The target is the bacterial toxin HicA.

Target sequence: MAQIEKLLAQIENNPKNVKFTDLVKICNHYFGEPRQQGTSHCVYKTPWTGDPRVNIQEKNGKAKVYQVKQVLEAIKKLKEIEEDVEDG

Starting nanobody, numbered sequentially along the chain: QVQLVESGGGMVQPGGSLRLSCAASGFTFSNYWMSWVRRAPGKGPEWVSTINPGGSLKYYADSVKGRFTISRDNAKNTLYLQMNSLKPEDTALYYCARNDGGEIYSVEDLHWGQGTQVTVSS

A model of the two together, with the target as the first chain:
């Protein structure tokens, strides 16, 4: 729990220099088992239809910057849903 | 074989508390969103709460928010529901459920456990 929050803070502070394996740890924590998993890419299911999607790819040991930003947006959306009140 | 076995149900007076547990086996527990769903007499299933795989995000139906707390221990493969300030309206069969790809508050696309009865009555 605390280690994931520290890692997330590091990624938020420097999205241009994120190890792919660190982003995988973040995505597994928030979204769970990826739908597709390769050595250089992972595709995760989200609890909504459409964007943001959570697809991450490695480039030279690092995650692609735009995908880091998409992951951060997806985590923000998860937290916003946590705050929402549903009148079912 | 996916198994979800709930325990901790029982009879309590209004205002009382219960802690439900769900023992999971047959799958990698830490990879899945988990939910509690309840089924009151004569009613269809009602979503109660959902927790993300890592346990840091928790979601509640309005009817239980502030009274119930979902938690998980991934090292023990166990899901919990702490229920405080119980009301007669909370009387139901409570199910632990593994989310197989549905929405956070959905009662569809779930793998259901066995259920444990909670009865809130004077």
């Amino acid at each position: 729990m605390a280690q994931i929050e520290k890692l997330l803070a590091q990624i938020e502070n420097n999205p241009k220099n994120v190890k792919f394996t660190d982003l995988v740890k973040i995505c597994n924590h928030y979204f769970g088992e990826p739908r597709q998993q390769g050595t250089s890419h992972c595709v995760y299911k989200t609890p909504w239809t459409g964007d943001p999607r959570v697809n991450i790819q490695e480039k030279n040991g690092k995650a692609k910057v735009y995908q880091v930003k998409q992951v951060l947006e997806a985590i923000k959306k998860l937290k916003e849903i946590e705050e929402d009140v549903e009148d079912g | 074989q996916v198994q979800l076995v709930e325990s901790g149900g029982g009879m309590v007076q209004p205002g009382g508390s219960l802690r439900l547990s769900c023992a999971a086996s047959g799958f990698t527990f830490s990879n899945y969103w988990m939910s509690w769903v309840r089924r009151a007499p004569g009613k269809g299933p009602e979503w109660v709460s959902t927790i993300n795989p890592g346990g840091s995000l928790k979601y509640y139906a309005d009817s239980v928010k502030g009274r119930f707390t979902i938690s998980r221990d991934n090292a023990k493969n166990t899901l919990y529901l702490q229920m405080n300030s119980l009301k007669p309206e909370d009387t139901a069969l409570y199910y632990c459920a593994r989310n197989d790809g549905g929405e956070i508050y959905s009662v569809e696309d779930l793998h259901w456990g066995q259920g444990t009865q909670v009865t809130v009555s004077s």

All structures and binding changes here are computed from predicted interfaces, not measured.

## Design 1

Problem: The binder's Tyr59, in CDR2, hydrogen-bonds to the backbone of target Leu78 and rests against Ile81 and Glu82. Its Gly101, in CDR3, makes a backbone hydrogen bond to target Lys45. What does Tyr59→Thr/Gly101→Gln do?

Solution: The pair is predicted to impair binding severely, so the starting nanobody remains the incumbent, the best design so far. No reliable pose emerges. Threonine probably lacks tyrosine's reach, but either substitution could be responsible.

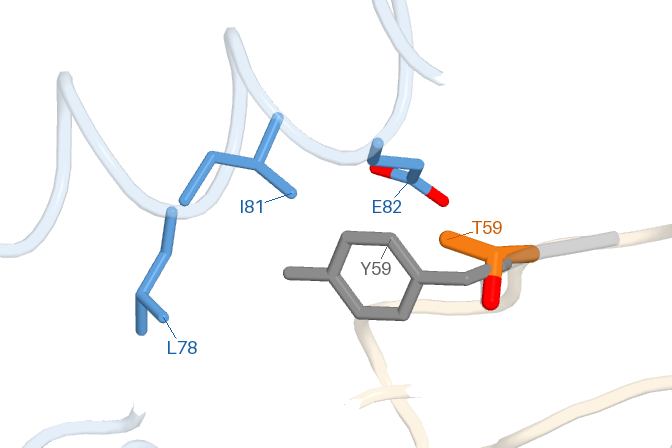
Tyr59→Thr, with the old side chain gray, the new one orange, and target Leu78, Ile81 and Glu82 blue. These views use one predicted model apiece and draw its polar contacts as dashes; a bond that most other predictions lack is treated as absent in the text.

## Design 2

Problem: Pro53, in CDR2, lies against target Phe31 and Gly32. How does Pro53→Gly fare?

Solution: Predicted binding is greatly impaired, and the incumbent stays. The model cannot place this binder with confidence. Losing the ring likely removes both a packing surface and a restraint on the loop.

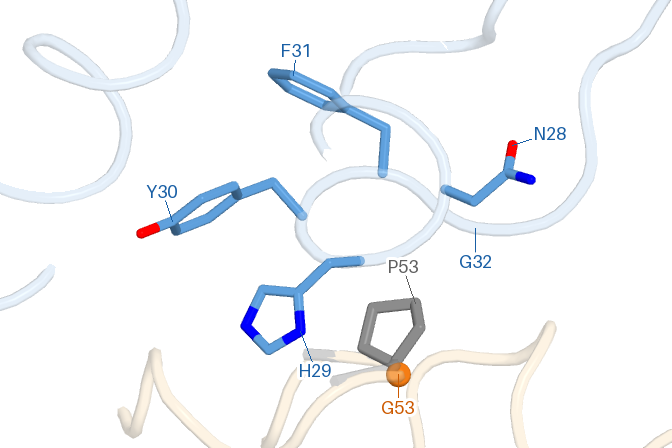
Pro53→Gly, overlaid on the incumbent's pose beside target His29, Phe31 and Gly32.

## Design 3

Problem: Trp33, in CDR1, hydrogen-bonds to the backbone of target Phe31 and contacts Pro47 and Leu78. Binder Pro53 also meets Phe31. What follows from Trp33→Phe/Pro53→Thr?

Solution: This design is predicted to impair binding sharply and is dropped. Its pose is uncertain. Phenylalanine lacks tryptophan's hydrogen-bond donor, but the previous design suggests that losing proline could be enough.

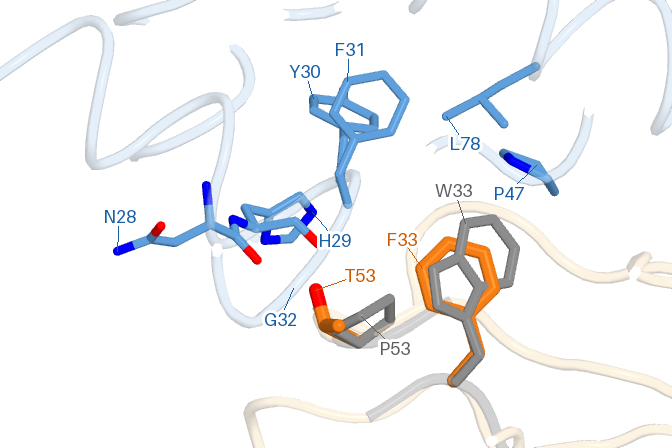
Trp33→Phe/Pro53→Thr, overlaid on the incumbent's pose near target Phe31, Gly32, Pro47 and Leu78.

## Design 4

Problem: In CDR2, Ser56 touches target Met1 and hydrogen-bonds to His29, while the binder's Pro53 covers target Phe31 and Gly32. What about Pro53→Asn/Ser56→Asn?

Solution: The model predicts heavily impaired binding, leaving the incumbent in place. With no dependable complex to inspect, the effects cannot be separated, though proline's loss is again a suspect.

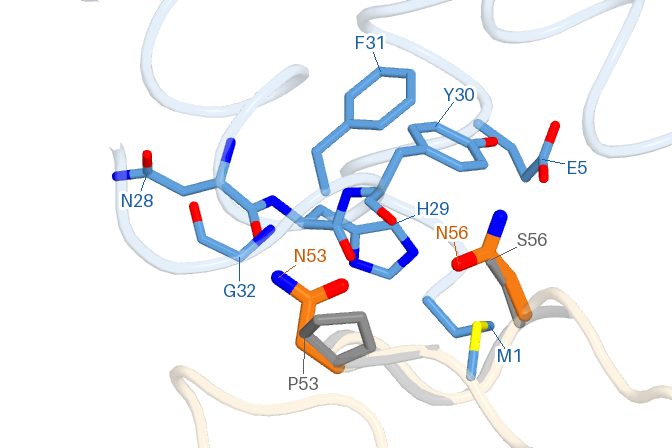
Pro53→Asn/Ser56→Asn, overlaid on the incumbent's pose near target Met1, His29, Phe31 and Gly32.

## Design 5

Problem: Asn31, in CDR1, leans on Glu33 in a target loop. What is the effect of Asn31→Tyr?

Solution: It is predicted to improve binding and becomes the incumbent. Tyr31 still contacts Glu33, and their backbones now share a hydrogen bond, a plausible source of the gain. Framework Asp62 also picks up a contact with target Gly88.

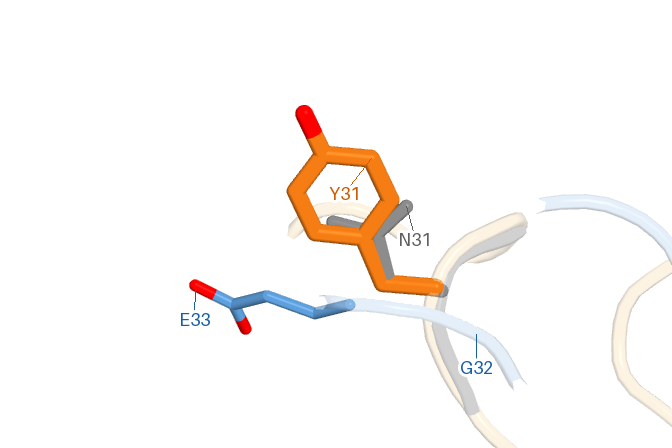
Asn31→Tyr beside target Gly32 and Glu33.

## Design 6

Problem: In CDR3, Gly102 grazes target Pro47, and Tyr105 sits against target Val85. How does Gly102→Leu/Tyr105→Arg compare?

Solution: Predicted binding is essentially unchanged, so neither substitution is kept. Leu102 reaches target Lys45, while Arg105 only brushes Val85. Binder Trp33 trades its contact with Pro47 for a hydrogen bond to target Phe31's backbone, and binder Ser56 and Asp62 lose packing against target His29 and Gly88, respectively. Gains and losses seem to cancel.

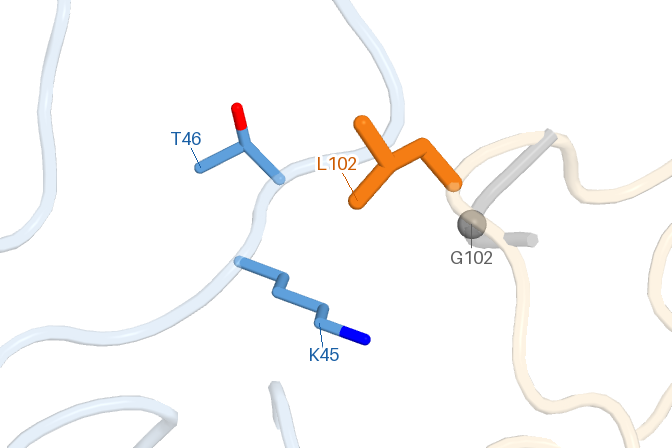
Gly102→Leu beside target Lys45 and Thr46.

## Design 7

Problem: Binder Ser56 hydrogen-bonds to target His29. In CDR3, Asp100 skims target Lys45 and Tyr105 contacts target Val85. What happens with Ser56→Leu/Asp100→Gln/Tyr105→Trp?

Solution: Together they are predicted to impair binding greatly, and the incumbent holds. No trustworthy pose results. Leucine cannot supply serine's hydrogen bond, although the CDR3 substitutions may contribute too.

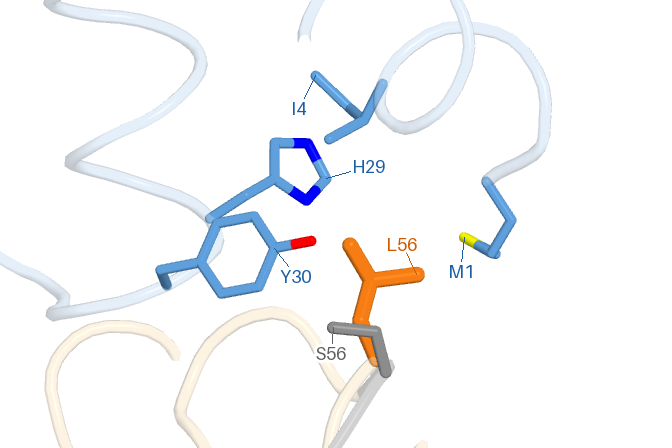
Ser56→Leu near target Met1, Ile4, His29 and Tyr30.

## Design 8

Problem: Binder Ser56 sits against target Met1 and His29, hydrogen-bonding to the latter. What does Ser56→Ala do alone?

Solution: Even this small substitution is predicted to impair binding severely, and it is discarded. The model finds no convincing pose. Alanine removes only the hydroxyl, which points to the bond with His29. The asparagine and leucine designs also fit a need for a small polar group, though neither isolates it.

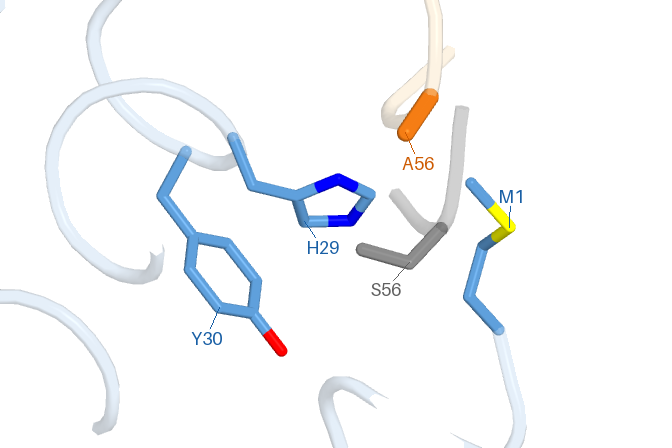
Ser56→Ala near target Met1, His29 and Tyr30.

## Design 9

Problem: Glu103, in CDR3, has no consistent contact with the target. What comes of Glu103→Asn?

Solution: Binding is predicted to improve, and Asn103 joins Tyr31 in the incumbent. The new residue only grazes target Pro47, too little to explain the result. Removing a negative charge or altering the loop's preferred shape may help.

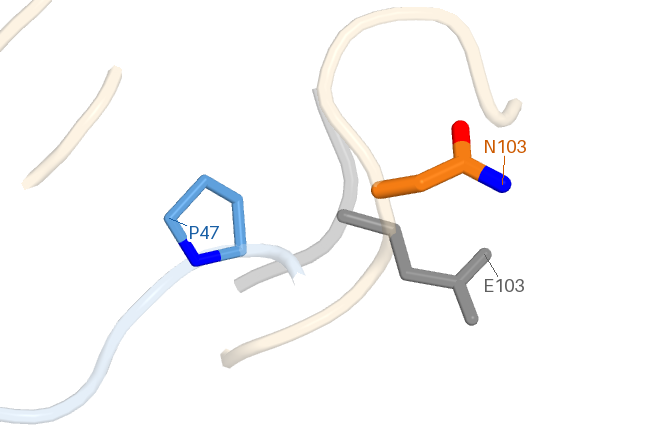
Glu103→Asn near target Pro47.

## Design 10

Problem: Leu57, in CDR2, nestles against Tyr30 and Leu78, both in target helices. How does Leu57→His fare?

Solution: Histidine is predicted to impair binding sharply and is not carried forward. The complex cannot be modelled reliably. A flat, polar ring is probably a poor match for this largely hydrophobic patch.

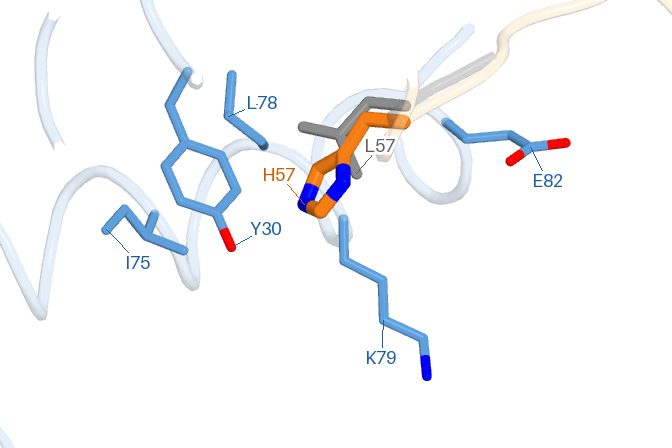
Leu57→His among target Tyr30, Ile75, Leu78, Lys79 and Glu82.

## Design 11

Problem: The incumbent's Trp33 contacts target Leu78. In CDR3, Asn103 brushes target Pro47, and Leu110 has no lasting target contact. What does Trp33→Phe/Asn103→Pro/Leu110→Gly do?

Solution: The combination is predicted to improve binding and becomes the incumbent. All three positions keep much the same contacts, or lack of them. Binder Leu57 gains target Lys79, while binder Lys58 loses a backbone hydrogen bond to target Glu82 and framework Lys65 lets go of target Val85 and Glu86.

These shifts do not explain the gain, and no single substitution can claim it. Proline may stiffen CDR3. The tolerance of Phe33 here suggests that Thr53 is the main liability in Design 3.

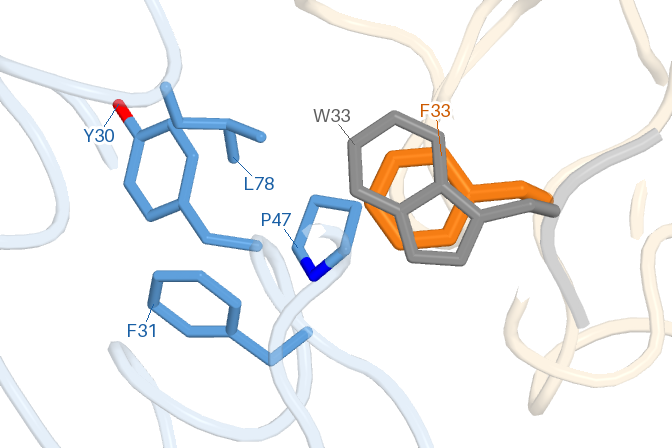
Trp33→Phe near target Tyr30, Phe31, Pro47 and Leu78.

## Design 12

Problem: Tyr32, in CDR1, makes glancing contact with target Glu33. What follows from Tyr32→Val?

Solution: The model predicts impaired binding, so Tyr32 stays. Valine makes no persistent target contact, and binder Pro53 loses its packing against target Phe31. The tyrosine may act indirectly, supporting the neighbouring loop.

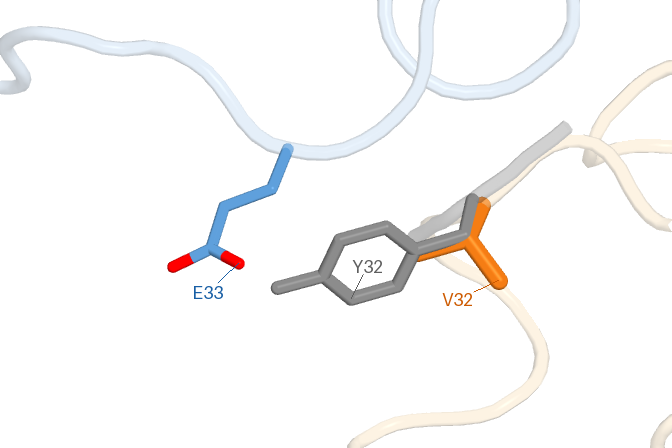
Tyr32→Val near target Glu33.

## Design 13

Problem: Asn52, in CDR2, hydrogen-bonds to the backbone of target His29, and Gly102, in CDR3, skims target Pro47. What about Asn52→Gln/Gly102→Ala?

Solution: Predicted binding is severely impaired, and the incumbent stands. No credible pose is available. Glutamine's extra methylene may misplace the amide, but an effect of alanine on CDR3 cannot be excluded.

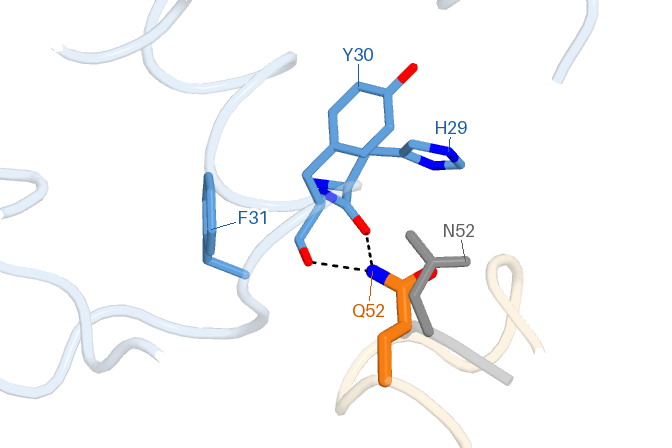
Asn52→Gln beside target His29, Tyr30 and Phe31.

## Design 14

Problem: In CDR1, Thr28 has no stable target contact, and Tyr31 now rests on target Glu33 without the earlier backbone hydrogen bond. How does Thr28→Lys/Tyr31→Gly compare?

Solution: The pair is predicted to improve binding, and both enter the incumbent. Lys28 forms a salt bridge with Glu33, while Gly31 restores the backbone-to-backbone hydrogen bond. Engaging both parts of the glutamate likely helps, though each substitution's share is unknown.

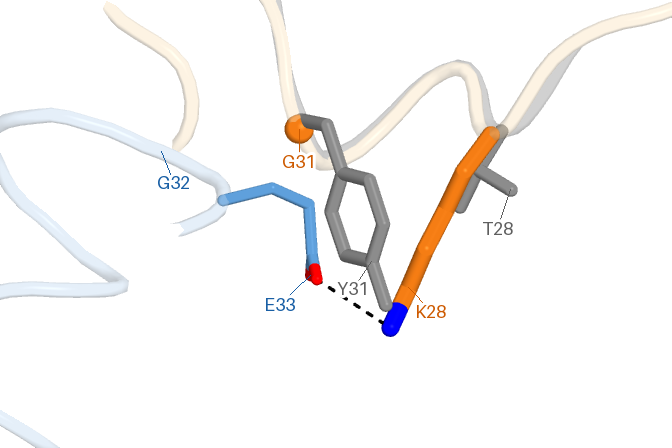
Thr28→Lys/Tyr31→Gly beside target Gly32 and Glu33.

## Design 15

Problem: Binder Leu57 now contacts target Tyr30, Leu78 and Lys79. What is the effect of Leu57→Ile?

Solution: Binding is predicted to stay about level, and the incumbent keeps leucine. Isoleucine touches the same residues. Taken with the histidine result, this suggests that aliphatic character matters more than branching.

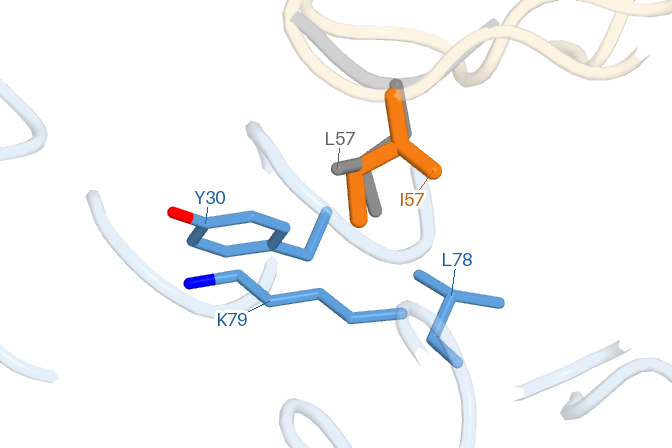
Leu57→Ile beside target Tyr30, Leu78 and Lys79.

## Design 16

Problem: The backbone of binder Gly31 hydrogen-bonds to that of target Glu33. What does Gly31→His do?

Solution: It is predicted to impair binding, so glycine remains. His31 touches Glu33 and hydrogen-bonds to it, but the link between backbones is gone. That link accompanies the predicted gains with both tyrosine and glycine, so it probably matters more than side-chain size.

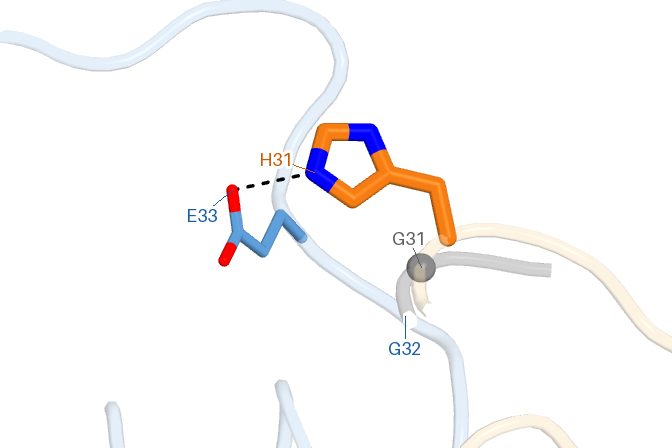
Gly31→His beside target Gly32 and Glu33.

## What HicA wants from a binder

Design 14 is the best overall, with predicted binding greatly improved over the start and a confidently modelled interface. Relative to the start, it carries Thr28→Lys/Asn31→Gly/Trp33→Phe/Glu103→Pro/Leu110→Gly.

Final sequence: QVQLVESGGGMVQPGGSLRLSCAASGFKFSGYFMSWVRRAPGKGPEWVSTINPGGSLKYYADSVKGRFTISRDNAKNTLYLQMNSLKPEDTALYYCARNDGGPIYSVEDGHWGQGTQVTVSS

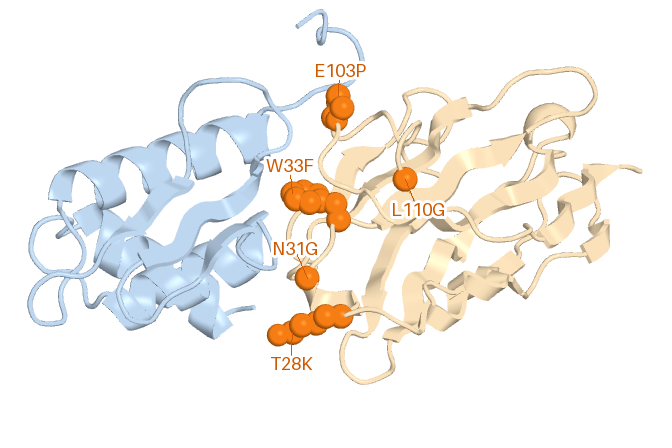
The final complex, with the target pale blue, the binder pale orange, and side chains that differ from the start as orange spheres.

The predictions favor a closely preserved CDR2. Against target residues His29 to Gly32, it offers a short amide at Asn52, a rigid ring at Pro53, a backbone hydrogen bond from Gly54 and a small hydroxyl at Ser56. Around target Leu78, they favor leucine or isoleucine at binder position 57, with the aromatic Tyr59 and Phe33 alongside.

In CDR1, the favored arrangement grips target Glu33 through a positive charge at binder position 28 and a backbone hydrogen bond at 31, with binder Tyr32 retained. In CDR3, Ile104 contacts target Pro47 and Ile81, and the better designs have an uncharged residue at binder position 103. Support for Phe33, Pro103 and Gly110 comes only as a set.

The predictions argue against replacing the binder's Pro53, removing its Ser56 hydroxyl, shrinking Tyr32 to valine, or placing histidine at 31 or 57. Lengthening its Asn52 or shortening its Tyr59 also looks risky, though each appears only with a second substitution.